# An antibody interface on a lipoyl-binding domain protein

The target was a lipoyl-binding domain-containing protein from the FCB group of bacteria. Its site was a surface of short strands and loops that mixed acidic, neutral polar and hydrophobic side chains.

Target sequence: MAFIVRSGERSFRISPRLVESTEHEDHYLVLMDDSEHRLSVTRITPTHLSILLGNKSYNVEVERSGSDYRVTTRGEVFTFRVADEFLQSSEEASASGEAVITAPMPGLVVKILVSEGDEVRAGQGLLVLEAMKMQNEIPAPGSGTVREVPVQEGNTVMTGDILVVID

Starting antibody Fv: VH: EVQLVESGGGLVQPGGSLRLSCAASGFTEDDYIGHWVRQAPGKGLEWVASIFTYNDETSYADSVKGRFTISADTSKNTAYLQMNSLRAEDTAVYYCARGSKETGNSNSFAYWGQGTLVTVSS VL: DIQMTQSPSSLSASVGDRVTITCRASQSISRALAWYQQKPGKAPKLLIYSGSSLASGVPSRFSGSRSGTDFTLTISSLQPEDFATYYCQQAYDYYLTFGQGTKVEIK

Predicted structure:
């Protein structure tokens, strides 16, 4: 599983993998962007970690508030925001104020179920594509307000054509 | 390199017929939405016809309905426009065109051929 | 079908001028509007798609905007290579239509 970790304007893609776990320490192989790192973690208290990275030892205090982490080590304080990689993609769309629903396959738009300005819930039908002799209802991936419907009934669409934009 | 090349234009008498071809190269998709757009000398652009090769769904401008037939042979990467019962007002440069995945809209024409001239005159 | 009314039909401008061309749709077309540039003897070239998105390789002096059913193409500082005819096109309906064109000429 990969995470997106942000500190200020800097961003890191981090993929931790537990390699070995003992009673006293956990060994991780961590891929940070394109760099591989091996580290060992010992939990001293619920918020205090002892980390070995190569031949260096770090005493780390970690405080969590939601997706924000405040990390103190060697007398310095760092603030990180941590998100699952897939959640980060959704957050980027939300930060731009839209989620873009595209055609999953080539097809004919046979029915549009929503209008600009409508409120929708996750799973609510947005439109119907006819493909492979079957009608396929395209659902909303989440709740939001319909901002754009840049297609009309009777249009033919290719995979990736924009069907609906939701805020 | 992506390319569309029209051919088959020429001089034809009113009431005659002509078949245009649009040869495609460099496209990786087996299916597409192909379009014909024409431009009479000194005039604007006019959409003529479209074909959705996935199921052969077609659309035509009212000005050509019943006289023109769009088709495609995906095994040859070629689309065709069969023009029958030609009239003087059909005189134009004929372009084939396609959208691209980049634009997210198959009706926004990112790719155009260079055009082939059809002249309908007695 | 959806009528696209483009204005002006022609304009004269000098290099460095800001040029604005307007296209009005007869009904809502969402953001599904494209702008094309065409030079004599050449095929049209896509400039703007989805109302305001710049096509690949198009200079940043070109921009598109939308207010309801009114769409605007702006050239912020006209260059010698920008003297051409410009067309809008709705990409919303299966029955596609173009504006009648705007010729941009040297003053």
């Amino acid at each position: 599983m990969a995470f997106i970790v942000r500190s200020g304007e800097r961003s890191f893609r981090i993929s931790p993998r537990l390699v070995e776990s003992t009673e006293h320490e956990d060994h991780y192989l961590v891929l940070m962007d394109d760099s591989e790192h091996r580290l060992s973690v010992t939990r001293i208290t619920p918020t205090h970690l002892s980390i070995l990275l190569g031949n260096k030892s770090y005493n780390v205090e970690v405080e969590r508030s939601g997706s924000d982490y405040r990390v103190t080590t060697r007398g310095e304080v760092f603030t990180f925001r941590v998100a699952d990689e897939f959640l980060q993609s959704s957050e980027e769309a939300s930060a731009s104020g839209e989620a873009v629903i595209t055609a999953p396959m080539p097809g004919l738009v046979v029915k549009i179920l929503v209008s600009e300005g409508d409120e929708v819930r996750a799973g609510q039908g947005l439109l119907v594509l006819e493909a492979m002799k079957m009608q396929n209802e395209i659902p909303a991936p989440g709740s939001g307000t319909v901002r754009e419907v840049p297609v009309q009934e009777g249009n033919t669409v290719m995979t990736g054509d924009i069907l609906v934009v939701i805020d | 390199e992506v390319q569309l090349v029209e051919s088959g234009g020429g001089l034809v008498q009113p009431g005659g017929s002509l078949r245009l071809s649009c040869a495609a190269s460099g496209f990786t998709e087996d299916d597409y939405i192909g379009h014909w757009v024409r431009q009479a000398p000194g005039k604007g652009l006019e959409w003529v016809a479209s074909i959705f090769t996935y199921n052969d769904e077609t659309s035509y401008a009212d000005s050509v309905k019943g006289r023109f037939t769009i088709s495609a042979d995906t095994s040859k990467n070629t689309a065709y426009l069969q023009m029958n019962s030609l009239r003087a007002e059909d005189t134009a440069v004929y372009y084939c065109a396609r959208g691209s995945k980049e634009t997210g809209n198959s009706n926004s024409f990112a790719y155009w051929g260079q055009g082939t001239l059809v002249t309908v005159s007695s | 079908d959806i009528q696209m009314t483009q204005s002006p039909s022609s304009l004269s401008a000098s290099v460095g001028d800001r040029v604005t061309i307007t296209c009005r749709a007869s009904q809502s077309i969402s953001r599904a509007l494209a702008w094309y540039q065409q030079k004599p003897g050449k095929a049209p070239k896509l400039l703007i798609y989805s109302g305001s998105s710049l096509a690949s390789g198009v200079p940043s002096r070109f921009s598109g905007s939308r207010s309801g059913t009114d769409f605007t193409l702006t050239i912020s500082s006209l260059q010698p290579e920008d003297f051409a005819t410009y067309y809008c096109q709705q990409a919303y309906d299966y029955y596609l239509t173009f504006g009648q064109g705007t010729k941009v000429e040297i003053k």

All structures and outcomes were computed rather than measured, each effect reflecting how a model rated the predicted interface. Antibody residues carry H: or L: for the heavy or light chain, target residues have no prefix, and numbering is sequential along each chain.

In the starting model, H:I33, H:F52 and H:Y54 together covered a patch around P106, M132, T156 and M158. CDR-H3 hydrogen-bonded to D161 and I162. On the light chain, L:R31 formed a salt bridge with E148, L:R66 paired with both E116 and E148, and L:Y92 lay along P150, V151 and Q152. Each design was made from, and compared with, the parent sequence, meaning the best one found up to that point.

## CDR-H3 and the surrounding loops

The first design, H:S106K, was predicted to be strongly deleterious. This CDR-H3 serine had hydrogen-bonded to D161 through both its backbone and its side chain. Lysine might seem a natural partner for aspartate, but the antibody could no longer be placed reliably on the target. The short reach of the hydroxyl may have mattered more than an opposite charge.

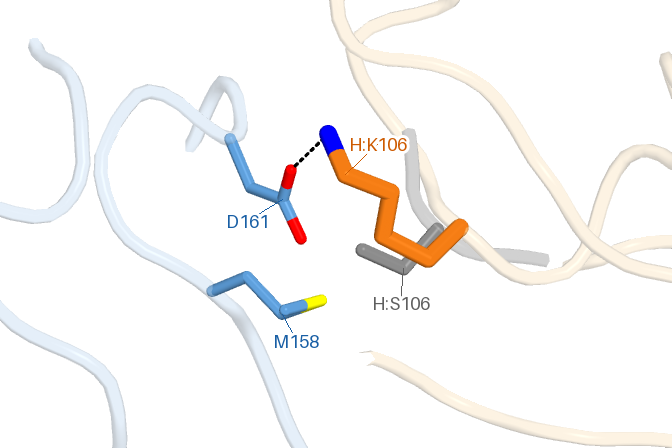
H:S106K is shown beside M158 and D161, with the old side chain in gray, the new one in orange and target residues in blue. Each close-up shows one of several predicted models, with close polar atoms joined by dashes; only those that persist from model to model count as bonds in the text.

H:Y54N + H:S106E + L:R31Q gave a large predicted loss. In the parent sequence, H:Y54 rested against P106 and M132, H:S106 bonded to D161, and L:R31 paired with E148. The substitutions removed an aromatic ring, introduced an acid where D161 had been the partner, and took away the charge needed for a salt bridge. Any of these could have hurt, and the modelled complex was too uncertain to say more.

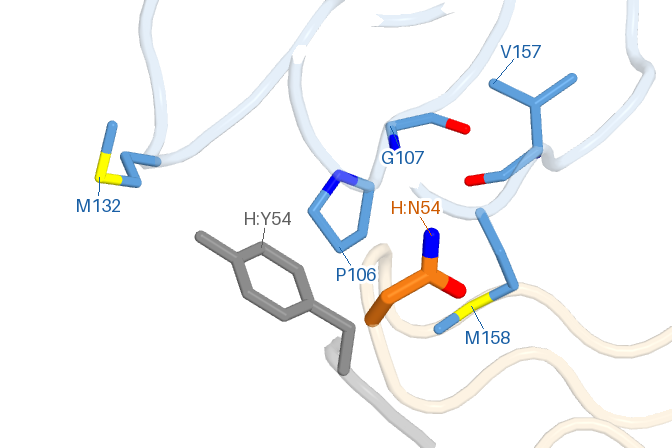
H:Y54N is overlaid on the parent's pose near P106, G107, M132 and M158.

For H:N107R alone, the predicted effect was negative. The asparagine had only grazed N155, so there was little direct contact to lose. With arginine, no dependable binding arrangement emerged, and the contacts left the result unexplained.

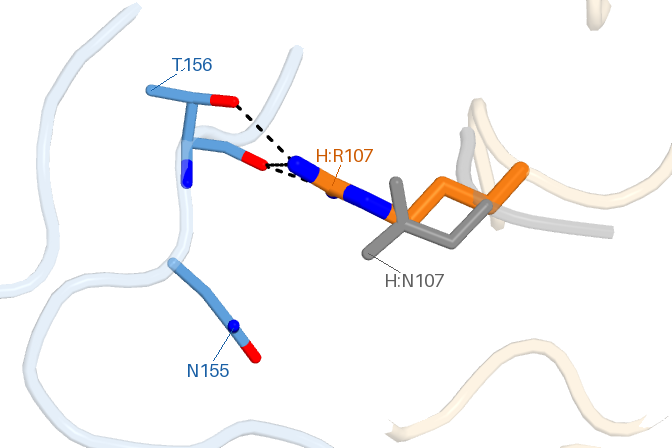
H:N107R is shown with target residues N155 and T156.

Predicted affinity was much lower with H:I33F + H:G104D + L:D93A. H:I33 had sat against T156, V157 and M158, the backbone of H:G104 had bonded to that of I162, and L:D93 had only skimmed Q152 and N155. The new complex could not be modelled with confidence. Phenylalanine may have crowded its neighbours, or the added aspartate may have been repelled by D161, but neither was tested separately.

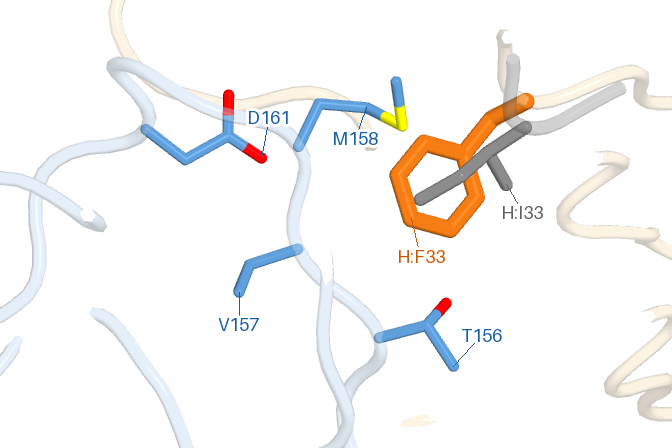
H:I33F is superimposed on the parent's pose beside T156, V157, M158 and D161.

## CDR-L3 beside G154 and N155

L:Y94N was predicted to be beneficial. The tyrosine had used its backbone to bond to N155, with no steady role for its ring at the interface. Asparagine instead formed a hydrogen bond to the backbone of G154, suggesting that a compact amide suited this polar stretch of strand. The substitution was carried into the parent sequence.

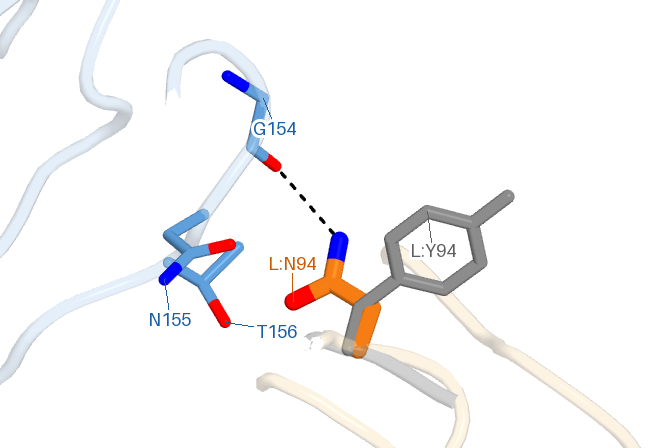
L:Y94N is shown near G154, N155 and T156, with the earlier antibody laid onto the new pose.

## The P106 and M158 patch and the acidic edge

The pair H:F52E + L:R31W was predicted to be severely damaging. H:F52 had covered P106, G107, T156 and M158, while L:R31 had held its salt bridge to E148 despite the nearby positive charge of R147. No trustworthy pose was obtained. Placing a carboxylate on a largely nonpolar patch and exchanging a charge pair for a bulky ring were both plausible costs.

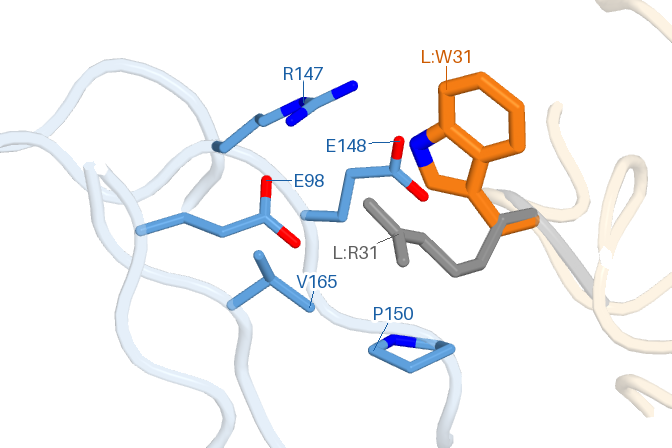
L:R31W is overlaid on the parent's pose among E98, R147, E148, P150 and V165.

H:Y32L brought a predicted loss. Tyrosine and leucine each made only glancing contact with M158, so the interface offered no clear explanation. The aromatic ring may have helped to shape CDR-H1.

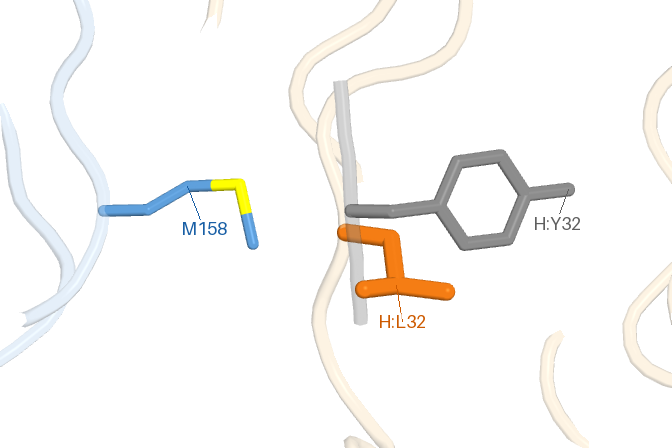
H:Y32L is shown next to target residue M158.

## CDR-H3 between N155 and I162

H:G104A + H:N107R was predicted to be advantageous. Alanine kept the backbone hydrogen bond to I162 and added nonpolar contact with that residue. Arginine, replacing an asparagine that had no consistent partner in this parent, hydrogen-bonded to N155 and the backbone of T156. Both substitutions entered the parent sequence.

H:N107R had earlier been predicted to be deleterious, so its effect may have depended on H:A104 or L:N94. Alternatively, the alanine may have outweighed a continuing cost of the arginine.

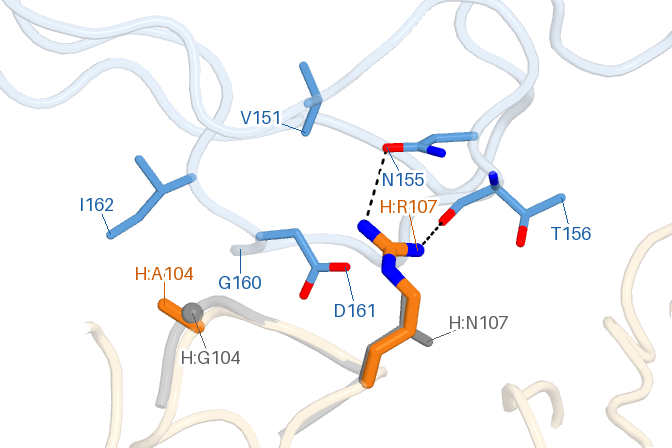
H:G104A + H:N107R is shown with N155, T156, D161 and I162.

## The heavy-chain tyrosines and the light-chain loops

With H:Y54F + L:S30E, the predicted effect was strongly negative. Phenylalanine kept the tyrosine's contacts with P106 and M132, though not with A131. L:S30 had hydrogen-bonded to E148 and rested on P150. Glutamate lay against V149 and P150, but lost that bond and brought its charge close to E116 and E148. Repulsion was the likelier cause, although the design did not isolate it.

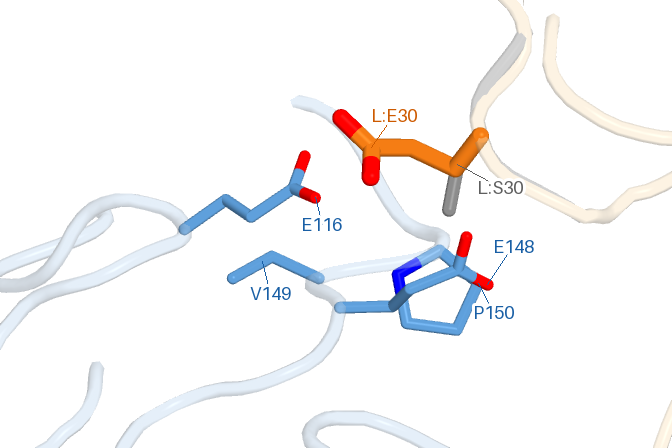
L:S30E is shown near E116, E148, V149 and P150, with the earlier antibody fitted onto the new pose.

A large predicted loss followed H:Y32G + H:Y54F + L:D93N. Glycine gave up the tyrosine's faint contact with M158, while L:N93 stayed as marginal to Q152 and N155 as the aspartate had been. H:F54 kept P106 but moved from A131 and M132 toward G107, T156 and M158.

Elsewhere, H:I33 lost T156 and V157, H:F52 lost P106, and H:S106 gained contact with M158. This pattern suggested a wider shift of the heavy-chain loops, perhaps encouraged by the flexible glycine.

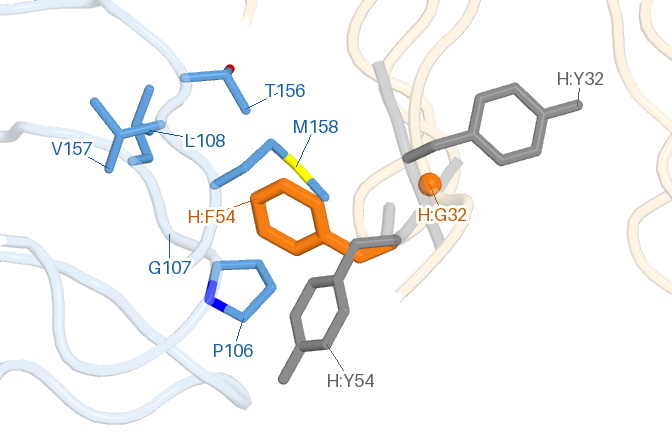
H:Y54F and H:Y32G are shown with P106, G107, T156 and M158, with the earlier antibody laid onto the new pose.

## The heavy chain around T156 and D161

Predicted affinity was higher for H:F52T + H:E57I + L:A55Q. Threonine gave up the phenylalanine's contacts with P106, G107 and M158, but stayed against T156 and hydrogen-bonded to it. Isoleucine kept the glutamate's contact with T156 and also reached L108, a suitably hydrophobic partner. Neither L:A55 nor L:Q55 engaged the target consistently.

Nearby, H:Y54 traded its packing against A131 and M132 for a hydrogen bond to the M132 backbone, H:R107 gained a bond to T156, and H:I33 lost V157. The CDR-H2 substitutions seemed the likelier contributors, but all three passed into the parent sequence together.

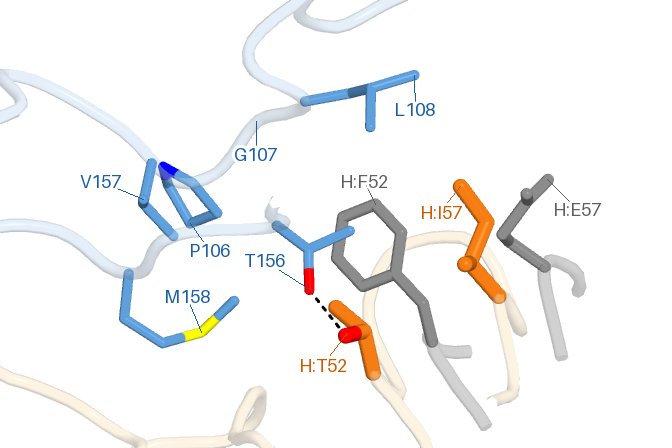
H:F52T and H:E57I are shown with P106, L108, T156 and M158.

H:S106D was predicted to be highly damaging. The serine's hydrogen bonds to D161 disappeared, and the aspartate, although touching M158, sat close to the like charge of D161. Since lysine had also fared badly here, repulsion was probably only part of the explanation. Loss of the small, neutral hydroxyl fitted every variant tried at this position.

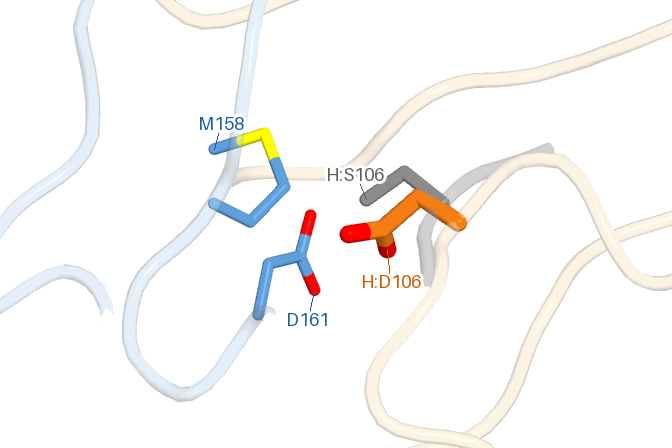
H:S106D is shown beside target residues M158 and D161.

H:D31Y + H:G34M + H:T52S produced a predicted gain. Whereas H:D31 had merely brushed M158, tyrosine settled against P106, a common pairing of aromatic and proline rings. Like the glycine before it, H:M34 had no lasting target contact. Serine stayed against T156 without the threonine's hydrogen bond.

Around them, H:N55 gained a bond to T156 and H:Y54 reached G107, while H:I57 left T156 and H:R107 lost its recently added bond there. The new ring contact may have helped, though no substitution could be credited alone. This design became the parent sequence.

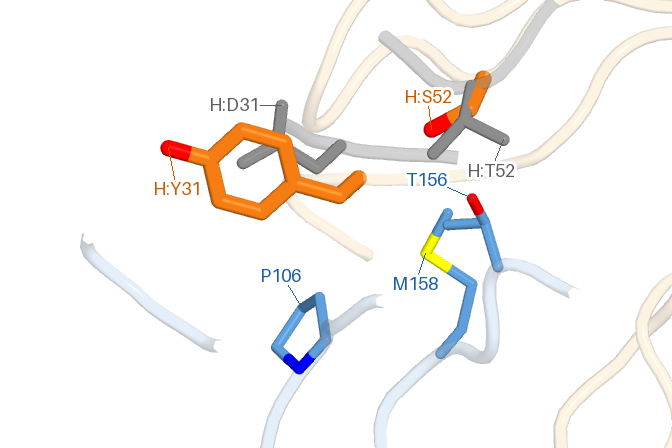
H:T52S and H:D31Y are shown with P106, T156 and M158.

## The surface from P150 to M158

H:Y32E + H:S52W + L:Y92D was predicted to be strongly deleterious. H:Y32 had lain at the fringe of M158, H:S52 against T156, and L:Y92 across P150, V151 and Q152. The new pose was too uncertain to interpret. Tryptophan may have been too large for the space by T156, while the two acids removed aromatic surface and added negative charge facing an already acidic site.

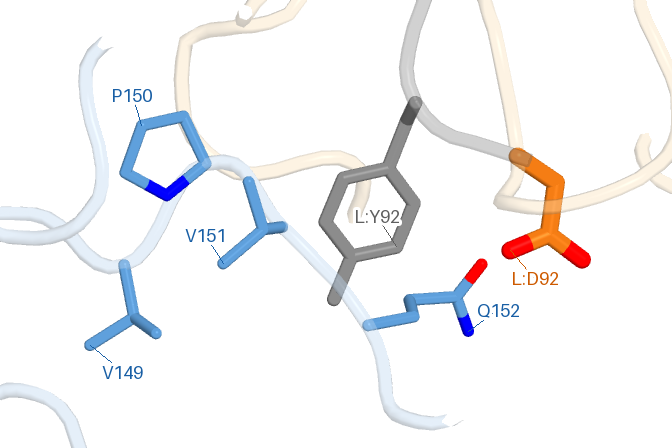
L:Y92D is superimposed on the parent's pose beside V149, P150, V151 and Q152.

## The whole interface

The best design carried H:D31Y + H:G34M + H:F52S + H:E57I + H:G104A + H:N107R + L:A55Q + L:Y94N. Its predicted affinity was much higher than that of the starting antibody, and its interface was modelled with confidence.

Final sequence: VH: EVQLVESGGGLVQPGGSLRLSCAASGFTEDYYIMHWVRQAPGKGLEWVASISTYNDITSYADSVKGRFTISADTSKNTAYLQMNSLRAEDTAVYYCARGSKETANSRSFAYWGQGTLVTVSS VL: DIQMTQSPSSLSASVGDRVTITCRASQSISRALAWYQQKPGKAPKLLIYSGSSLQSGVPSRFSGSRSGTDFTLTISSLQPEDFATYYCQQAYDNYLTFGQGTKVEIK

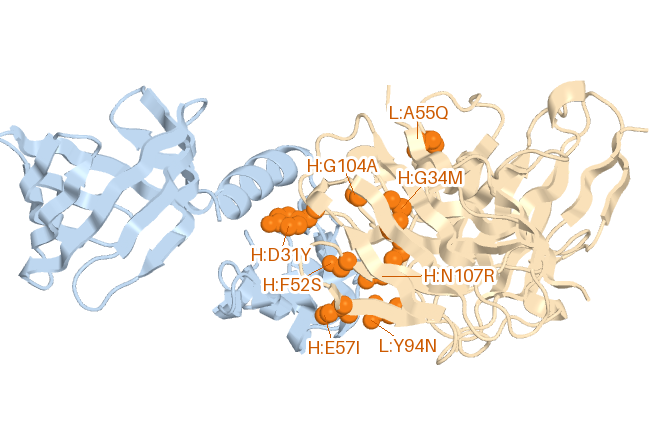
The final complex is shown with the target in pale blue, the antibody in pale orange and side chains that differ from the start as orange spheres.

In CDR-H3, the predictions favored the small hydroxyl of H:S106 against D161 and, as a pair, H:A104 against I162 and H:R107 reaching N155 and T156. Around P106, L108 and M158, they favored a combination of aromatic H:Y31 and H:Y54 with aliphatic H:I33 and H:I57, while small polar H:S52 and H:N55 met T156. On the light chain, the amide of L:N94 suited G154 and N155. The favored designs also retained the ring of L:Y92 over P150, and L:S30, L:R31 and L:R66 as hydrogen-bonding or positive partners for the acidic edge.

The predictions disfavored either charge in place of H:S106, as well as designs that put acids near E116, E148 or D161. They also went against designs that replaced H:Y32, H:Y54 or L:R31, or introduced the bulky H:F33 or H:W52, although most of those substitutions were tested only in combination.